Designing a nanobody against a coral COX assembly protein

Our target was a COX assembly mitochondrial protein from the coral Acropora, or possibly one domain of it. The site was a largely helical surface, mixing oily and charged side chains, with loops alongside.

Here is the target: MAAGKIDDLSEAERDAIISKLMNQEAKMICDPLVKAFLKCSQDRSFSLVWACRKEHRSMKDCIEGYHRRTDFNMWKQEYLRSINSKHAKPDYDLFKK

And here is the starting binder, a 117-residue nanobody: QVQLQESGGGLVQAGGSLRLSCKASGITFSLNPMTWYRQAPGKERELVALIGVFGYTRTVDSVKGRFTISRDNVQNTVYLEMNNLKPEDTAVYYCNAKSVLTGRDYWGQGTQVTVSS

In silico complex, binder last:
Amino acid sequence: MAAGKIDDLSEAERDAIISKLMNQEAKMICDPLVKAFLKCSQDRSFSLVWACRKEHRSMKDCIEGYHRRTDFNMWKQEYLRSINSKHAKPDYDLFKK
Amino acid sequence: QVQLQESGGGLVQAGGSLRLSCKASGITFSLNPMTWYRQAPGKERELVALIGVFGYTRTVDSVKGRFTISRDNVQNTVYLEMNNLKPEDTAVYYCNAKSVLTGRDYWGQGTQVTVSS
Repeated sequence: MAAGKIDDLSEAERDAIISKLMNQEAKMICDPLVKAFLKCSQDRSFSLVWACRKEHRSMKDCIEGYHRRTDFNMWKQEYLRSINSKHAKPDYDLFKK
Repeated sequence: QVQLQESGGGLVQAGGSLRLSCKASGITFSLNPMTWYRQAPGKERELVALIGVFGYTRTVDSVKGRFTISRDNVQNTVYLEMNNLKPEDTAVYYCNAKSVLTGRDYWGQGTQVTVSS
């Protein structure tokens, strides 16, 4: 592996990557519900706010639920486990394409 | 390079079962959520199921209770176990991963699932 691999990172660079991983997963998990709310709300009948209440609540519950189940320390531990495993030579470099 | 390879598709009678596999390389698999999509002829590609890094799963309502997504981080493989298959499940099934840093989507070649009535 070239210089700049995952295990050559400063603590600050590592924590930034961990935050990006956490944010990406939150977005992926909740994105279908966000899109469902937007699709419901795109009707020209803008006075139907309560008509999309279920979609809005589902979206909010998803986001809040993710943050209750997953915190930065959980991600940090999984990140450290991944780079210390015998599978620590990923073909995908998080700093390079 | 990132590569995703689906397998396990085929022809099955309604009520039957299939297990799809997607083997990944060129990605830090254990740190990546994984997704199954499907595309029926003449339709848009649609989400079927996703699995997070810590085992959280979501399936769409149309397959809830019939399809189960799982992952094996040692084998770098994500699975879709499909039970009680219906003709409307007929589609090409695609594995997807999204790059952490760029947001770029990576897709497999797809595996055909055909459910006869």

Every structure and outcome I'll describe was a computer prediction, not a laboratory measurement. Numbering runs sequentially along each chain, without an antibody scheme.

At the start, the binder's CDR1 loop lay against target L21, E25, M28 and the helix around Y79. CDR2 reached target I29 and W75, and CDR3 met target Q24 and L94. Each variant was built on the best design so far, which I'll call the baseline. Replacements always refer to the binder.

1. L101Y replaced a CDR3 leucine that rested against target K20 and L94. The way I see it, this was a predicted gain for binding, and it became the baseline. The tyrosine met target D93 and L94 and hydrogen-bonded to the L94 backbone, while binder T28 and S99 gained bonds to target D91 and D93, respectively. A side chain offering both packing and a hydroxyl probably suited this stretch.

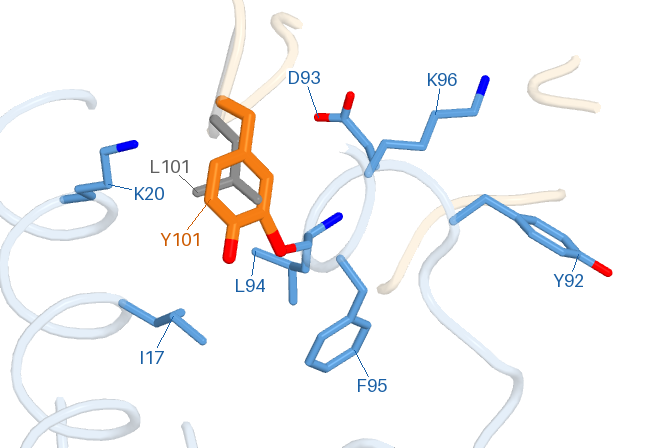
L101Y near target K20, D93 and L94, with the old side chain gray, the new one orange and target residues blue. The close-ups each come from a single predicted structure, whose polar contacts are dashed; some don't hold up in repeat predictions, and the text doesn't count them.

2. L31V shortened a CDR1 leucine nestled among target L21, E78, Y79 and S82. Carrying it, the modelled complex appeared far less stable than the baseline. Valine traded target S82 for W75, the binder shifted, and the new bonds from its T28 and S99 disappeared. That arrangement may have depended on leucine's reach.

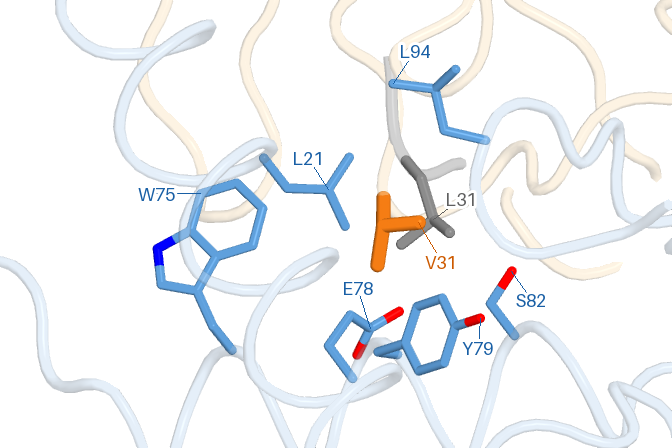
L31V among target L21, W75, E78, Y79 and S82.

3. P33F replaced a CDR1 proline lying against target E25 and M28. Honestly, the mutant looked like a large step backward in the prediction. The binder could not be placed reliably, so I can only suspect that the aromatic ring was too bulky.

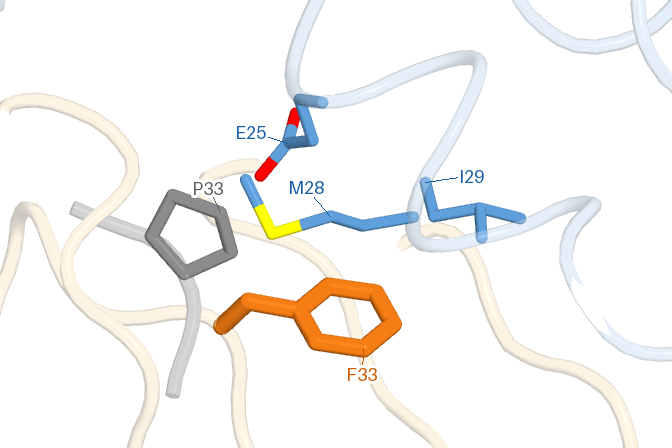
P33F beside target E25, M28 and I29.

4. S30D and K98E came together. Binder S30 had hydrogen-bonded to target S82, and binder K98 had contacted target Q24 and M28. With both, the binder was predicted to bind less tightly. The aspartate formed a salt bridge with target R81 but sat near the negative E78, while the glutamate kept a backbone bond and lost lysine's packing. Repulsion or lost packing could have been responsible.

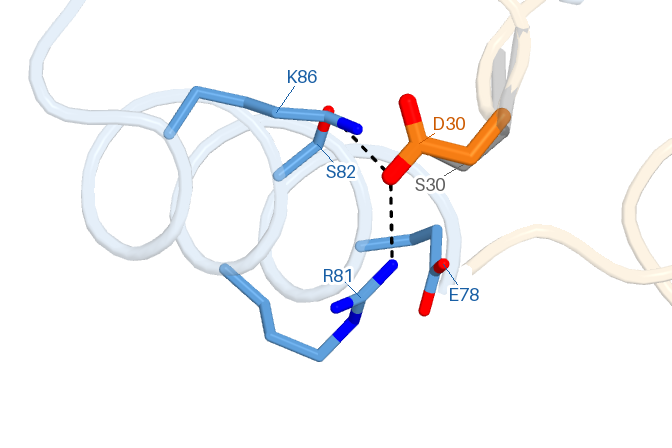
S30D beside target E78, R81 and S82.

5. L31A cut back the leucine that touched target L21, E78, Y79 and S82. As I read it, this was a large predicted loss for binding. No dependable arrangement emerged, perhaps because a methyl group left too much space unfilled.

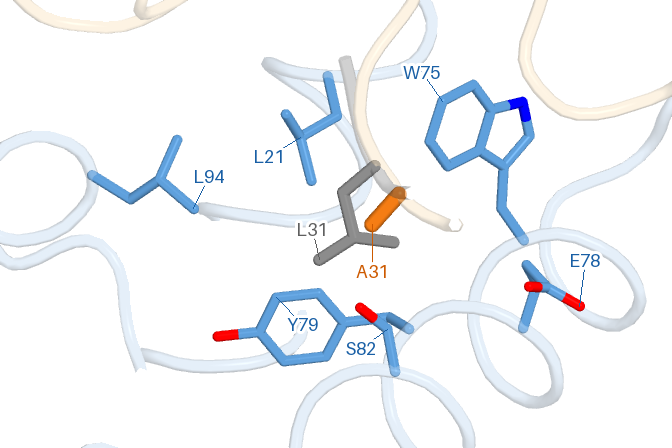
L31A among target L21, E78, Y79 and S82.

6. P33S and Y106W replaced the proline against target E25 and M28 and a CDR3 tyrosine hydrogen-bonded to target D93. Carrying both, the computed complex appeared less stable than the baseline. Serine only grazed the proline's partners, tryptophan found no lasting contact, and the binder moved. Thinner packing or the missing hydroxyl of tyrosine might explain it.

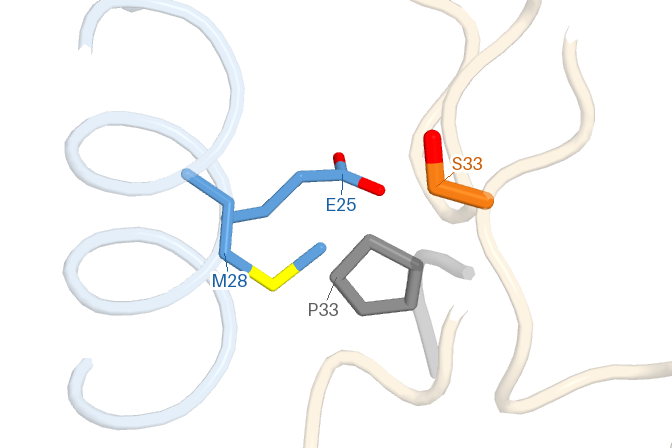
P33S beside target E25 and M28.

7. V100W and Y101V changed neighbours in CDR3. The original valine had touched target K20, L21 and L94, and the tyrosine target D93 and L94. Frankly, the modelled mutant looked like a step backward. Tryptophan spread across target I17, K20, L21, Q24 and F95, and the new valine met target L94 and F95. However, hydrogen bonds to target D91, D93 and L94 vanished, and the added oily contact apparently did not compensate.

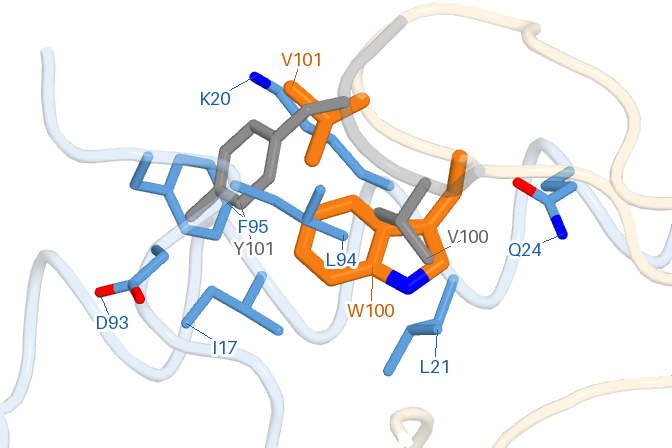
V100W and Y101V near target K20, L21, L94 and F95.

8. P33Y and K98T replaced the proline against target E25 and M28 and the lysine against target Q24 and M28. With these, the binder was expected to bind far less tightly. Its placement was uncertain. Crowding at binder position 33 would fit the phenylalanine result, though threonine may have contributed.

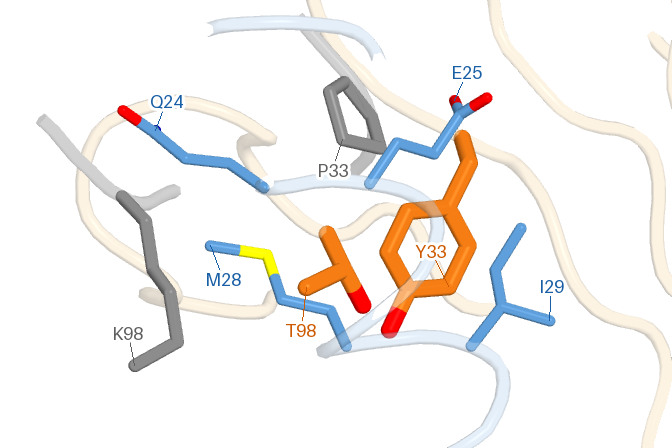
P33Y and K98T near target Q24, E25, M28 and I29.

9. L31E put a charge where leucine had met target L21, E78, Y79 and S82. To my eye, it was a large loss for predicted binding. There were no trustworthy contacts to inspect, but burying a carboxylate in a partly oily patch near target E78 was probably costly.

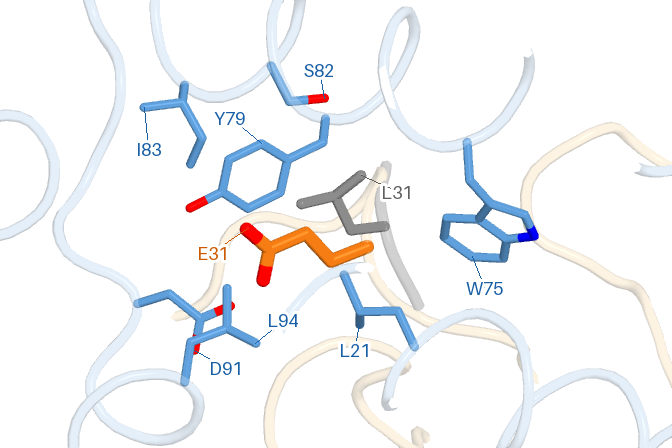
L31E laid onto the earlier design's pose, near target L21, W75, Y79 and S82.

10. N32H and S99P replaced a CDR1 asparagine that brushed target D91 and a CDR3 serine hydrogen-bonded to target D93. Carrying the pair, the predicted complex appeared far less stable than the baseline. The binding geometry was unresolved. Proline removed a hydroxyl and may have distorted the loop, but I could not separate its effect from histidine's.

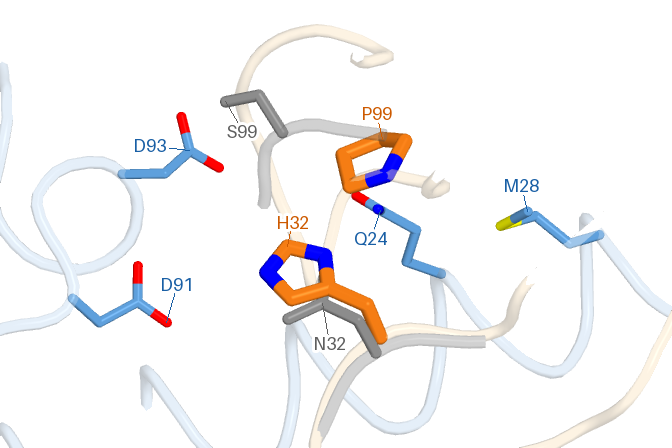
S99P and N32H laid onto the earlier design's pose, near target Q24, M28, D91 and D93.

11. F54A removed a CDR2 ring that lay against target T70, M74, W75 and E78. Honestly, this mutant looked like an improvement in the prediction, and it became the baseline, alongside L101Y. Alanine still touched target M74 and W75, and its backbone bonded to that of target D71. The binder shifted, bringing its L31, V53 and Y56 against target W75, E78 and Y66, respectively, while its T28 and S30 lost hydrogen bonds. Removing the ring probably allowed a better overall fit.

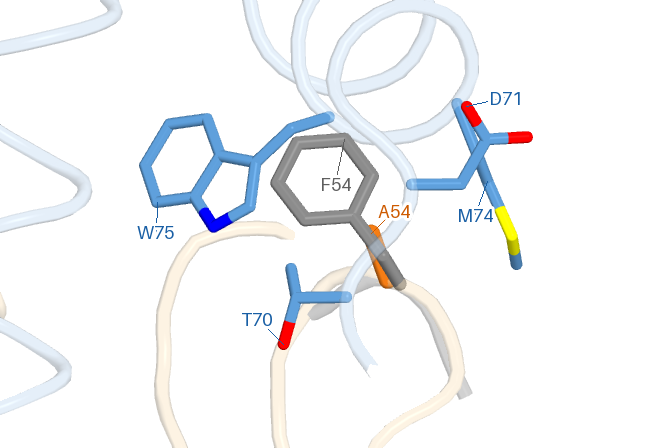
F54A near target T70, D71, M74 and W75, with the old binder laid onto the new pose.

12. Y56S and G103S replaced a CDR2 tyrosine against target I29, Y66 and R69 and a CDR3 glycine that skimmed target M28. With both, the binder was predicted to bind far less tightly. Binder S56 made only glancing contact, S103 made nothing lasting, and CDR2 lost backbone bonds to target D71 and R69. I suspect the missing ring, although neither replacement was tried alone.

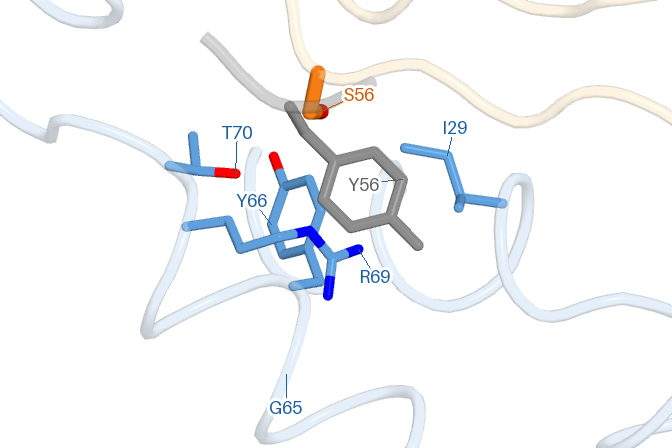
Y56S beside target I29, Y66, R69 and T70.

13. S30H and P33A changed CDR1 residues that now rested on target E78 and E25, respectively. The way I see it, the pair was a non-event for predicted binding, and the baseline stayed. Histidine met target R81, while alanine lightly brushed target E25 and M28. New CDR3 contacts with target L21 and F95 may have offset losses at target E78 and D71.

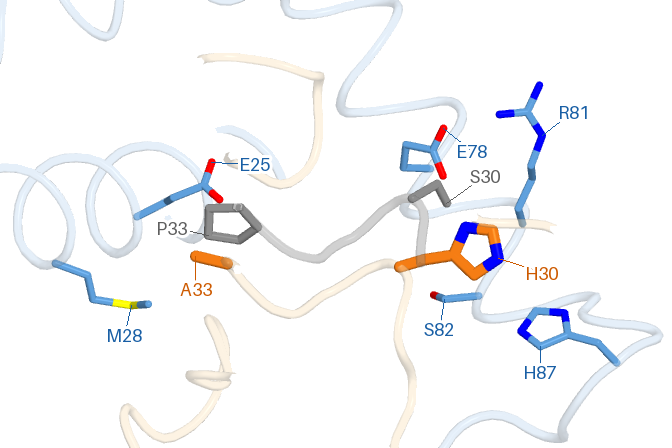
S30H and P33A near target E25, M28, E78 and R81.

14. L31V was tried on this baseline, where the leucine touched target W75, E78, Y79 and S82. Carrying it, the modelled complex appeared about as stable as the baseline, and it was not kept. Valine retained those partners except Y79. A replacement that had been very costly was now tolerated, perhaps because the shifted binder relied less on leucine's length.

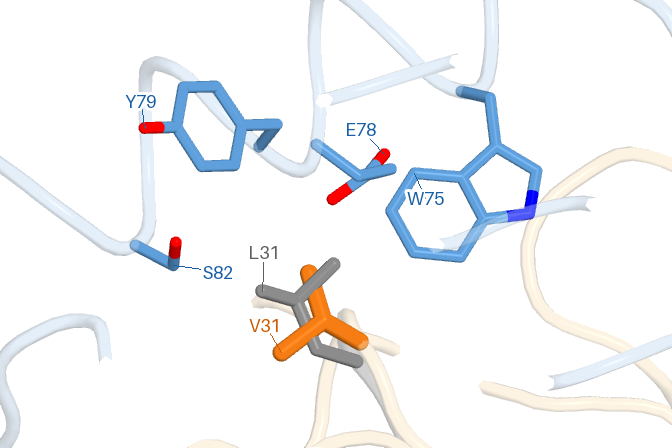
L31V among target W75, E78, Y79 and S82.

15. P33I and Y101V replaced the proline against target E25 and the tyrosine that now lay against target L21, P90 and L94. Frankly, the computed mutant looked like an improvement, and both replacements joined F54A in the baseline. Isoleucine reached target E25 and M28, valine met target P90 and Y92, and binder V100 gained contact with target L21 and a backbone bond to Q24. The bond to target D71 was lost, so it was apparently dispensable. Better aliphatic packing seemed a likely reason, with the credit belonging to the pair.

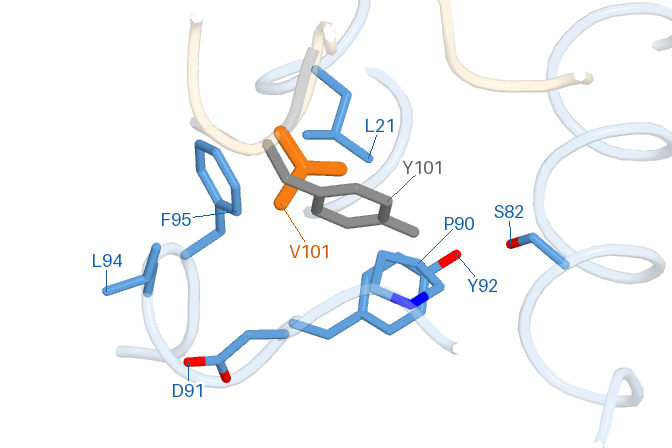
Y101V near target L21, P90, Y92 and L94.

16. L50S and Y56H changed CDR2, where leucine had touched target I29 and tyrosine had met target I29, Y66 and R69, hydrogen-bonding to the arginine. With these, the binder was expected to bind less tightly. Serine hardly reached target I29, and histidine kept target Y66 and R69 but lost I29 and the hydrogen bond. Uncovering that oily isoleucine probably contributed.

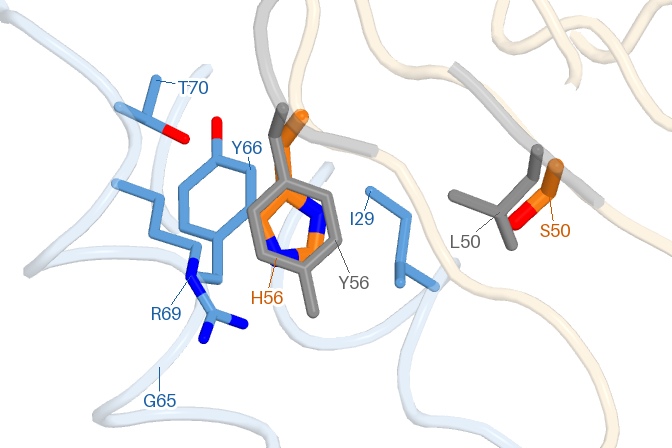
Y56H and L50S near target I29, Y66 and R69.

17. I27F enlarged a CDR1 residue that had no persistent contact with the target. As I read it, this made little difference to predicted binding, and it was not kept. Phenylalanine found no steady partner either, which likely explained the result, although neighbouring binder T28 changed partners.

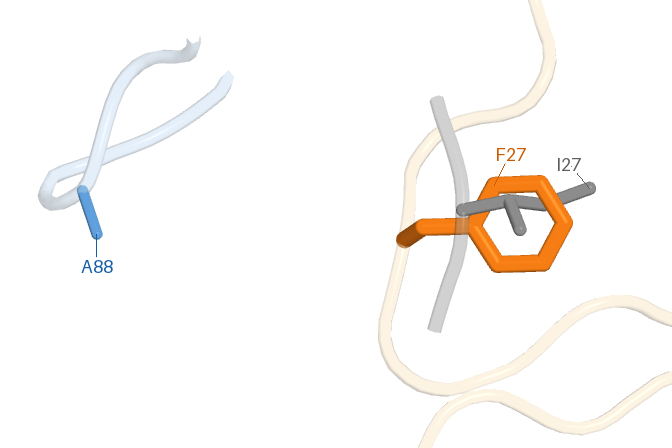
I27F with target A88.

18. T28A replaced a CDR1 threonine that touched target S82 and P90 and hydrogen-bonded to the target A88 backbone. Carrying it, the computed complex appeared about as stable as the baseline, which stayed unchanged. Alanine made only faint contacts, and binder V101 lost target P90. The contacts did not explain why this cost so little.

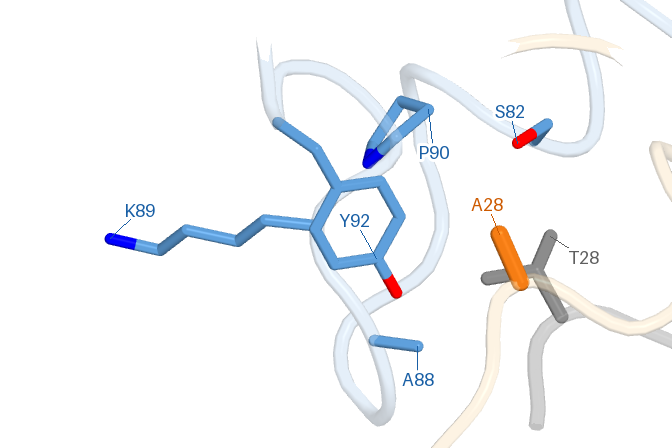
T28A near target S82, A88, P90 and Y92.

The best design overall was variant 15, which differed from the start by P33I, F54A and L101V. It was predicted to be far better than the starting nanobody, though confidence in its modelled interface was only moderate.

Here is its sequence: QVQLQESGGGLVQAGGSLRLSCKASGITFSLNIMTWYRQAPGKERELVALIGVAGYTRTVDSVKGRFTISRDNVQNTVYLEMNNLKPEDTAVYYCNAKSVVTGRDYWGQGTQVTVSS

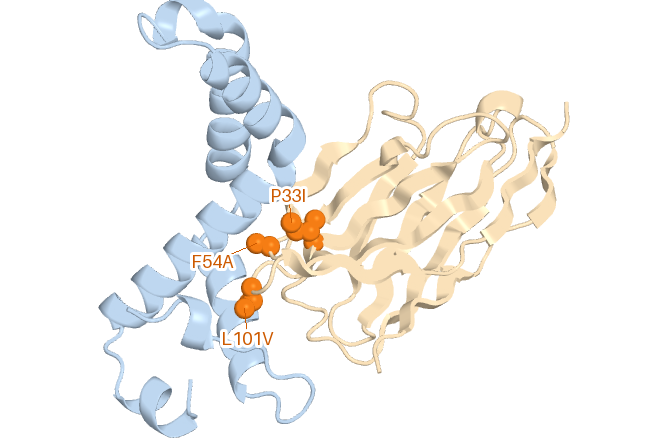
The whole final complex, with the target pale blue, the binder pale orange and the side chains changed by P33I, F54A and L101V as orange spheres.

So what did this target want? The predictions favored medium-sized oily side chains across much of the interface: binder L31 against target W75, S82 and Y92, and binder I33 against target E25 and M28, paired with binder V101 against target P90 and Y92. Binder V53 and V100 added packing and backbone bonds to target E25 and Q24, respectively. In CDR2, the predictions favored a small alanine at 54 beside target M74 and W75. They also favored keeping binder L50 and the aromatic Y56 over target I29, with the tyrosine bonding to target R69, although that evidence came from paired replacements.

The predictions argued against aromatic rings at binder position 33, alanine or glutamate at 31, and the acidic pair at 30 and 98. Variants with proline at 99 or tryptophan at 100 also fared worse, each alongside another replacement, while positions 27 and 28 tolerated what was tried. Fit seemed to matter more than sheer bulk, and as L31V showed, a position's preferences could change once the binder had shifted.